Mutational analysis of a minibinder designed against a DUF2190 family protein

The target is a DUF2190 family protein from a Planctomycetales bacterium.

Target sequence: MSLTTFRQTGDLIDYTPSGAASAGDIVVQSELVGQVVADLAAGQKGALRIEGVITAPKLSSDEVDIGDVLYWDAGNSRCTTTASTHKIMGKAVSAAGSGATSVDVKLTPQMLTPSA

Starting binder sequence: SKKPEIMAKVYEVYKGPNPDYVYGMMEGVIDLIEEGASPEEIEALIREKMAIYKRDGVSVKEVAEDTIEIIENHLEHYFEEFGAVKEVLKKFVQ

Folding the sequences together gives this model.
């Protein structure tokens, strides 16, 4: 018997929200950050996107370069280059200077820094 | 702006389990107060954030309790608007 078995490719995972969720919302589940794919009522099973490139809101004063690590500020519903207490979301794949209100993010479900 | 001074105090004193959410609540409320937003606009912000926090699996009761405690113990003198803010937050403690 295998210790593990293949289940799915993993660009989308199952998600059942505890409250209403709208398509495009970002949800944090511990260290995992994902995008709601379609509108969901509380208790309705749907999907989160955890890989791929999405366009997300950013703090307009941030200056983001391609390759910067982006964190999701769940308290303010926007991404930021400031780690603070935020969860890692992914990396910028577009530049977005001061004044821009959005940035393209490659979602990264893996840890960015390997364990010792 | 009083926001940097207030947030520095919040960072110093808050040791609870929900820093992102307590910090985000305080930041949002302070921004609206300093922009001269109405009590109705401030209440709407609080309710919108709490809906998002609840969906993230966070205890909105804990966020409300912790935010009220910080305001009462450390911030009461900064804005008269904090009185109305606490009344809205108390609705989530019940």

All structures and changes in binding described here are computational predictions, and none has been confirmed by measurement.

In trial 1, the binder mutant I52N should bind far less avidly than the parent sequence, here the starting design. I52, in helix 3, only grazes target A74 and S77. The polar asparagine leaves the complex without a reliable pose, an effect that such light contacts do not explain.

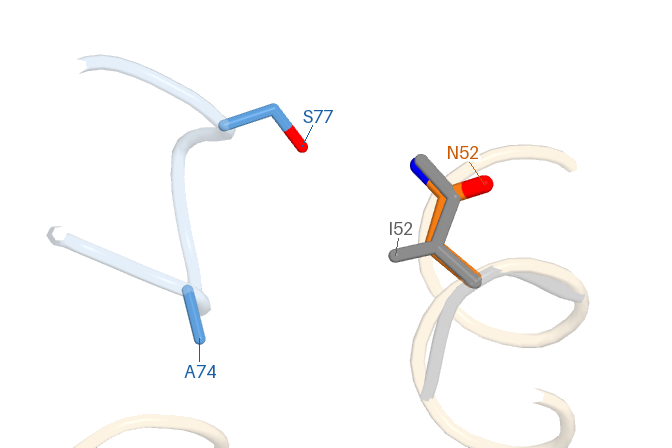
I52N overlaid on the parent's pose near target A74 and S77, with the old side chain gray, the new one orange and target residues blue. The close-ups each come from a single predicted structure, whose polar contacts are dashed; the text follows the consensus of the predictions, so the two can differ.

In trial 2, the D56P variant's predicted affinity falls sharply. D56, also in helix 3, lies loosely against target I26, V27, V28 and A74. Proline cannot donate a backbone hydrogen bond and may distort the helix, though the variant's placement is too uncertain to tell.

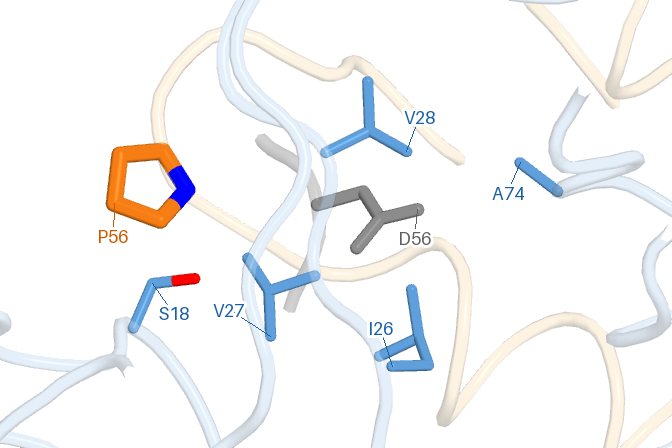
D56P overlaid on the parent's pose beside target I26, V27, V28 and A74.

In trial 3, the D20S/D56L change seems to hurt predicted binding badly. D20, in helix 2, rests against target T85 and H86 and hydrogen bonds to both. Serine may be too short to do the same, while leucine removes the polar group at position 56. No dependable pose emerges, and the two effects cannot be separated.

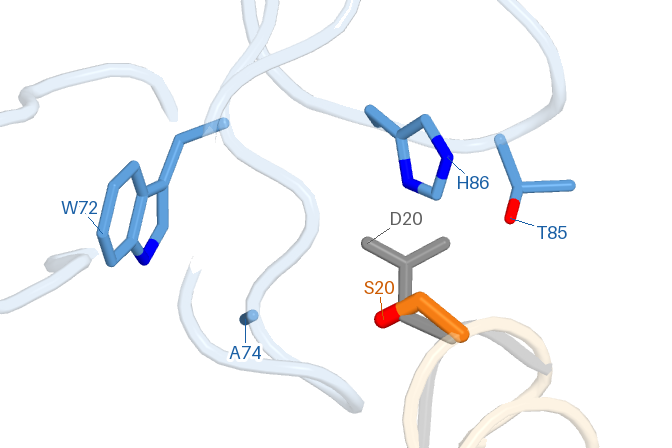
D20S overlaid on the parent's pose near target T85 and H86.

In trial 4, modelled binding with P19L/D56W worsens greatly. The mutations replace the helix 2 proline that leans on target T85 and put a bulky ring near the target's I26–V28 strand. Either could upset the fit, and the complex again fails to settle.

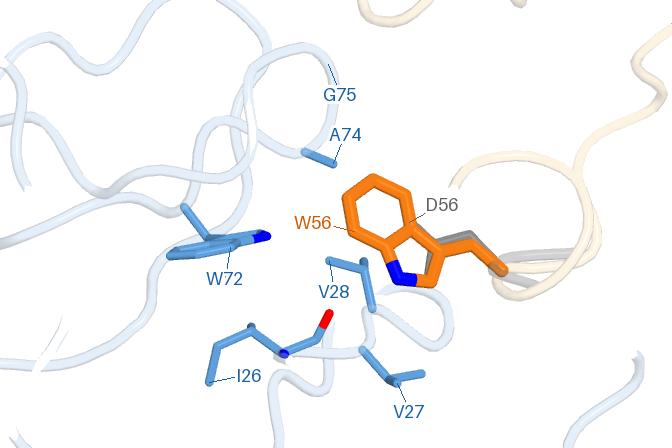
D56W overlaid on the parent's pose beside target I26, V27, V28 and W72.

In trial 5, if we introduce E27Q, we can expect much looser binding. E27, in helix 2, hydrogen bonds to target N76 but lies near the like charge of target D73. Glutamine should relieve that repulsion, yet no credible pose results, so the charge may be useful or the starting complex simply fragile.

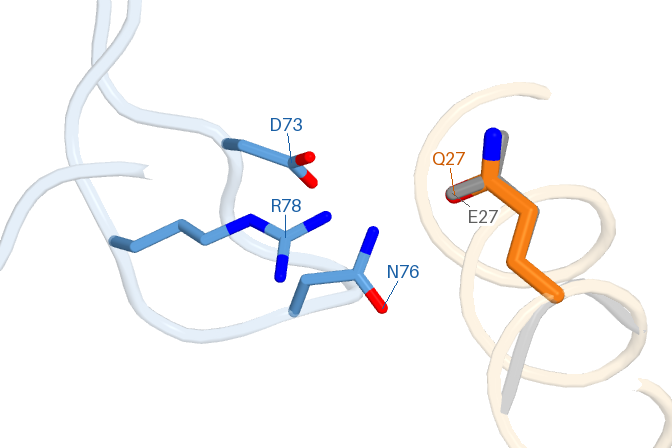
E27Q overlaid on the parent's pose near target D73, N76 and R78.

In trial 6, the Y11R mutant should bind far more avidly than the parent sequence. Neither tyrosine nor arginine at this helix 1 position makes lasting contact with the target, so the effect is presumably indirect, perhaps through the binder's fold or overall charge. Y11R is carried forward. In this new parent sequence, E27 forms a salt bridge with target R78, and D56 hydrogen bonds to the backbone of target V28.

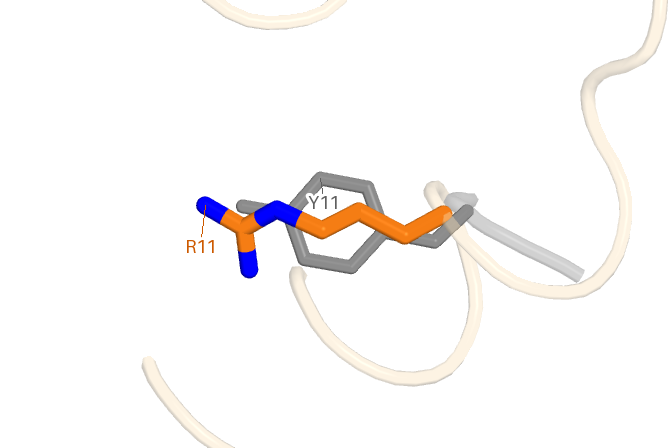
Y11R, with no target residue near enough to be drawn.

In trial 7, I52N is made on the new parent sequence, and predicted affinity is maintained. Both side chains merely brush target S77, and the salt bridge from E27 to target R78 is lost at no evident cost. The contrast with trial 1 suggests that Y11R makes the complex more tolerant. The parent sequence is unchanged.

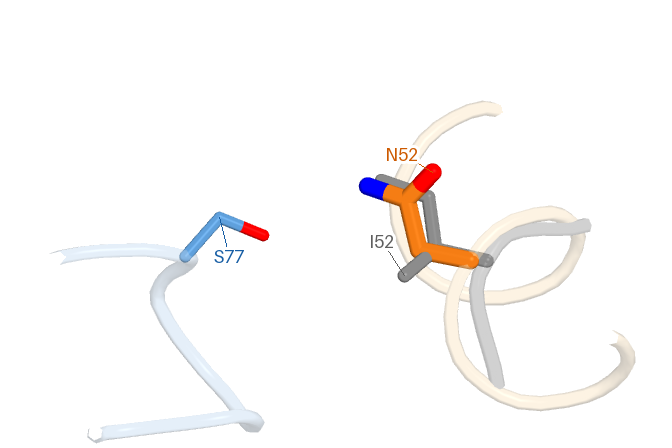
I52N beside target S77.

In trial 8, the A37K/I52N change seems to do almost nothing to predicted binding. Binder position 37 sits in a loop and stays clear of the target as either residue. N52 now hydrogen bonds to target S77, while the bridge from E27 to target R78 again disappears. Neither mutation is kept.

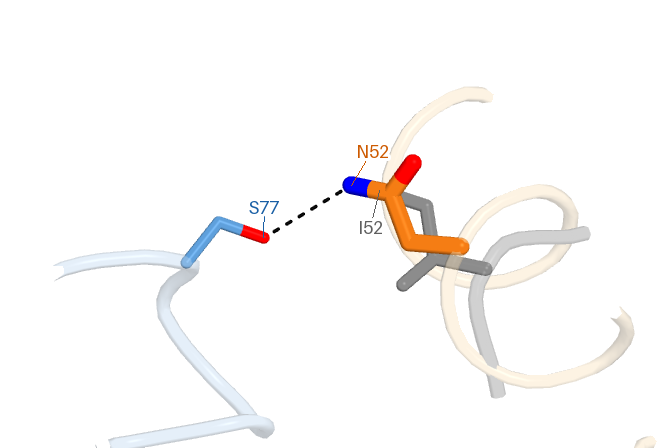
I52N of the A37K/I52N variant, with target S77.

In trial 9, modelled binding with V93A holds. Neither valine nor the smaller alanine at this helix 5 position engages the target, which fits the neutral result. The parent sequence stays the same.

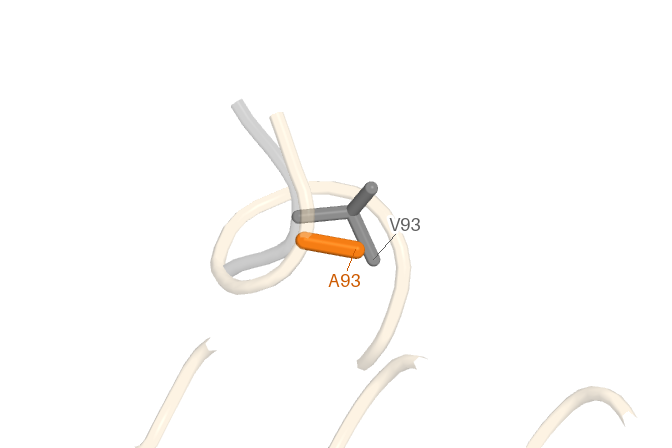
V93A, with no target residue within drawing range.

In trial 10, if we introduce Y53L/D56N, we can expect looser binding. Y53, in helix 3, lies against target G75 and hydrogen bonds to its backbone, whereas leucine, shorter and without a hydroxyl, loses touch with the target. N56 keeps the bond to the backbone of target V28 and leans on target V27 instead. Elsewhere, binder D20 slips from target T85 toward the like charge of D73, E27 loses target R78, and R55 trades a bond to target A20 for one to Y15. Losing the tyrosine is a plausible cause, but this pair does not isolate it.

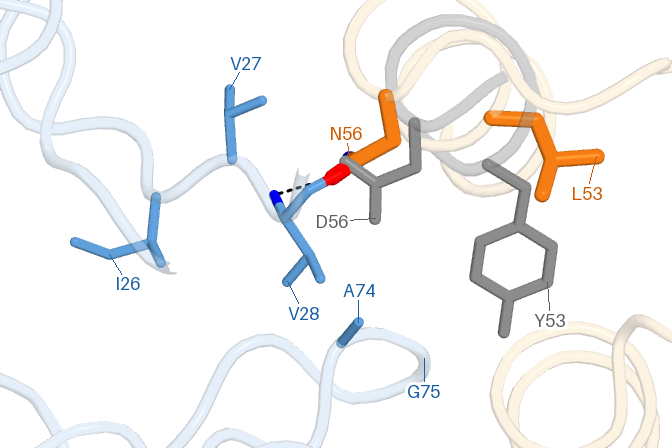
Y53L/D56N with target V27, V28 and G75.

In trial 11, the I52N/V93A mutant should bind about as well as the parent sequence. A93 makes no steady contact, N52 hydrogen bonds to target S77, and E27 parts from target R78. The pair is as neutral as each mutation alone on this parent, and is not adopted.

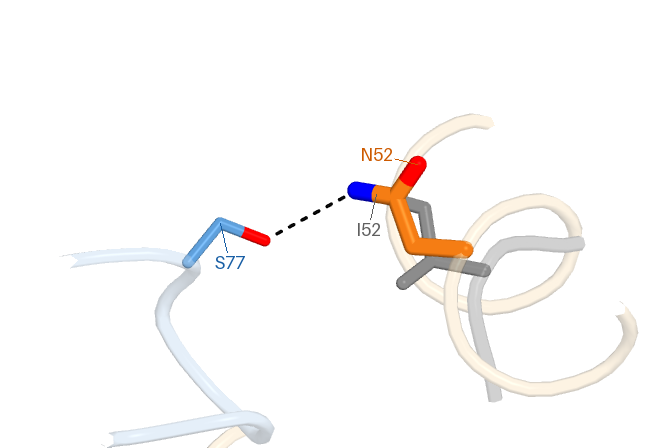
I52N of the I52N/V93A variant, next to target S77.

In trial 12, the A44K/H77E variant's predicted affinity is maintained. These binder positions, in helices 3 and 4, do not engage the target before or after mutation, which is probably why new charges are tolerated. The parent sequence remains as it was.

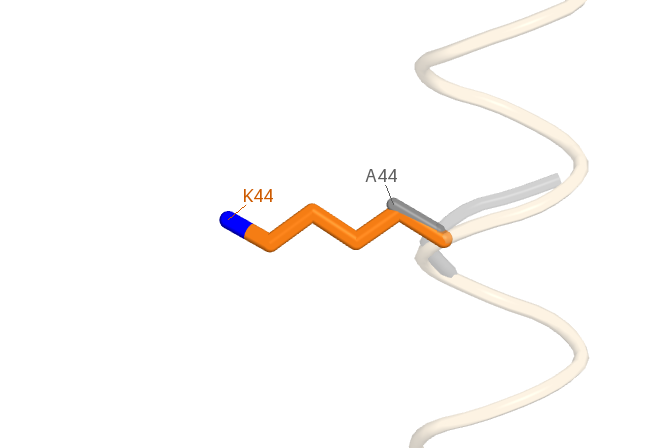
A44K, with no target residue close enough to show.

In trial 13, the K54A/V93A change seems to help predicted binding. Binder position 54, in helix 3, hydrogen bonds to target S18 through its own backbone, so alanine preserves the bond, and position 93 remains out of contact. Because V93A alone is neutral, the gain probably comes from K54A. The contacts do not explain it, although alanine is small and favors helices. Both mutations join Y11R in the parent sequence.

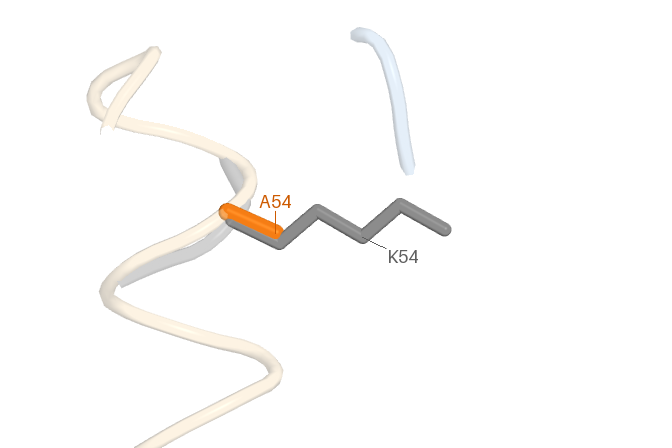
K54A, shown without target residues because none is close enough.

In trial 14, modelled binding with R55K/D56Q worsens greatly. R55, in helix 3, lies across target G19, A21 and D25, hydrogen bonds to the backbone of target A20 and forms a salt bridge with target D25. Lysine keeps only the bridge. The longer Q56 gives up target V28 and just grazes target I26 and A74, and E27 loses target R78. Both mutations preserve polarity, so shape and reach appear to matter, though their shares of the loss are unknown.

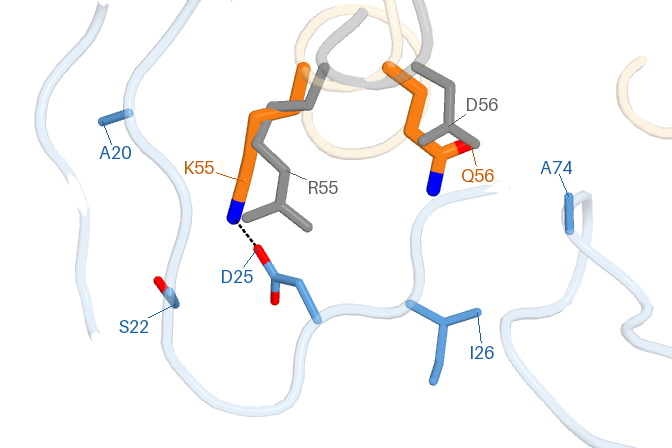
R55K/D56Q near target A20, D25, I26 and A74, with the old binder overlaid on the new pose.

In trial 15, if we introduce P19L, we can expect much looser binding. Leucine still rests on target T85, as proline does, but binder E27 loses its hydrogen bond to target N76. The rigid proline may help position helix 2, which would account for an effect further along it.

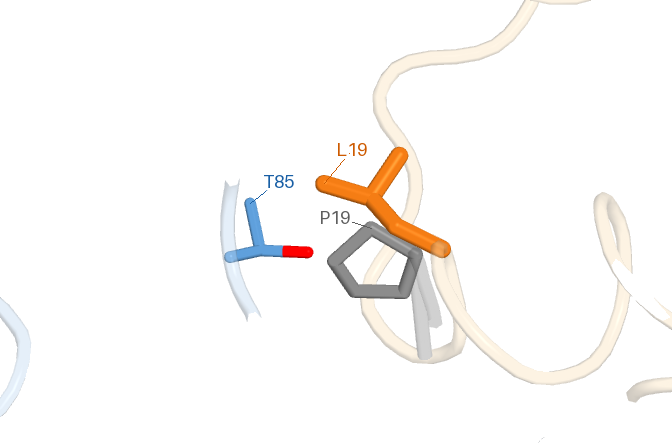
P19L against target T85.

In trial 16, the R55I mutant should bind far less avidly than the parent sequence. Isoleucine touches only target A21, forfeiting the salt bridge with target D25 and the bond to target A20, and E27 again loses target R78. Together with the lysine variant, this suggests that the site needs arginine's broad, charged guanidinium group.

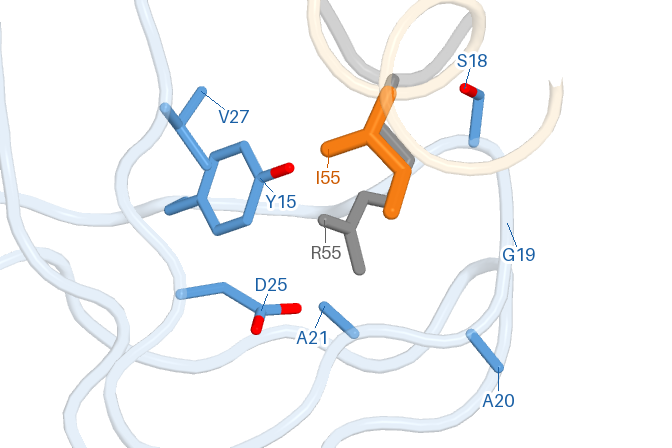
R55I among target G19, A20, A21 and D25.

In trial 17, the P19H/Y21M variant's predicted affinity drops steeply. H19 stays against target T85 and adds a hydrogen bond to it, while M21, in helix 2, takes over the tyrosine's contact with target A74. However, D20 no longer rests on target T85, R55 no longer lies against target D25, and D56 loses its bond to target V28, although the R55 backbone gains one to target S18. This shift fits a structural role for P19, but Y21M may also contribute.

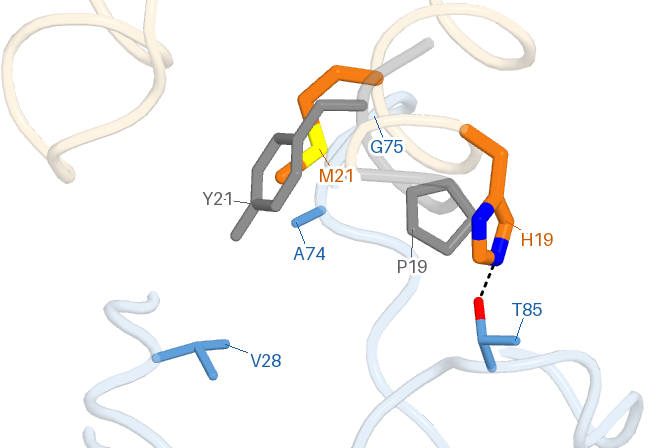
P19H/Y21M with target T85 and A74.

In trial 18, the Y53H change seems to hurt predicted binding severely. Histidine is aromatic and polar but apparently too short, as both the hydrogen bond and the close fit to target G75 vanish. The backbones of binder A54 and R55 gain bonds to target G19 and S18, but R55 loses its bond to target A20 and its snug fit against D25. E27 loses target R78, and D20 approaches the like charge of target D73. The partial resemblance to trial 10 suggests that Y53 holds the interface in register.

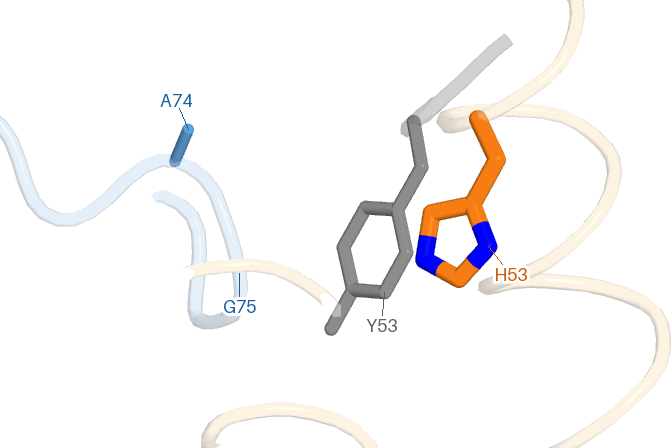
Y53H beside target A74 and G75.

The best design overall is Y11R/K54A/V93A, which has a confidently modelled interface and is predicted to bind far better than the starting design.

Final binder sequence: SKKPEIMAKVREVYKGPNPDYVYGMMEGVIDLIEEGASPEEIEALIREKMAIYARDGVSVKEVAEDTIEIIENHLEHYFEEFGAVKEVLKKFAQ

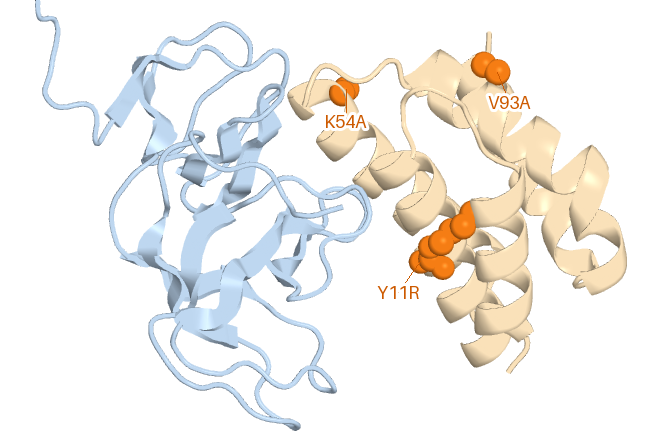
The final complex, with the target pale blue, the binder pale orange and the side chains of Y11R, K54A and V93A as orange spheres.

For this target, the predictions favor an interface carried by binder helices 2 and 3, with side chains that reach the target's exposed backbone. Helix 3 is best served by arginine at 55 for target A20 and D25, tyrosine at 53 for target G75, and probably a short polar residue such as aspartate at 56 for target V28. Binder K49 also bonds to target G75 and N76, but is untested. In helix 2, they favor proline at 19 against target T85. They also support keeping D20 for target T85 and H86, Y21 for target A74, and E27 for target N76, although these are changed only in pairs or in the apparently fragile starting design.

Arginine at binder position 11 and alanine at 54 are favored, even though neither side chain makes a steady contact. With R11 present, positions 37, 44, 52, 77 and 93 tolerate the substitutions tried, and the salt bridge to target R78 appears dispensable. The predictions argue against shortening Y53 or R55, replacing P19, or placing proline or a larger side chain at 56, and a new hydrogen bond is no sign of improvement if the surrounding contacts are disturbed.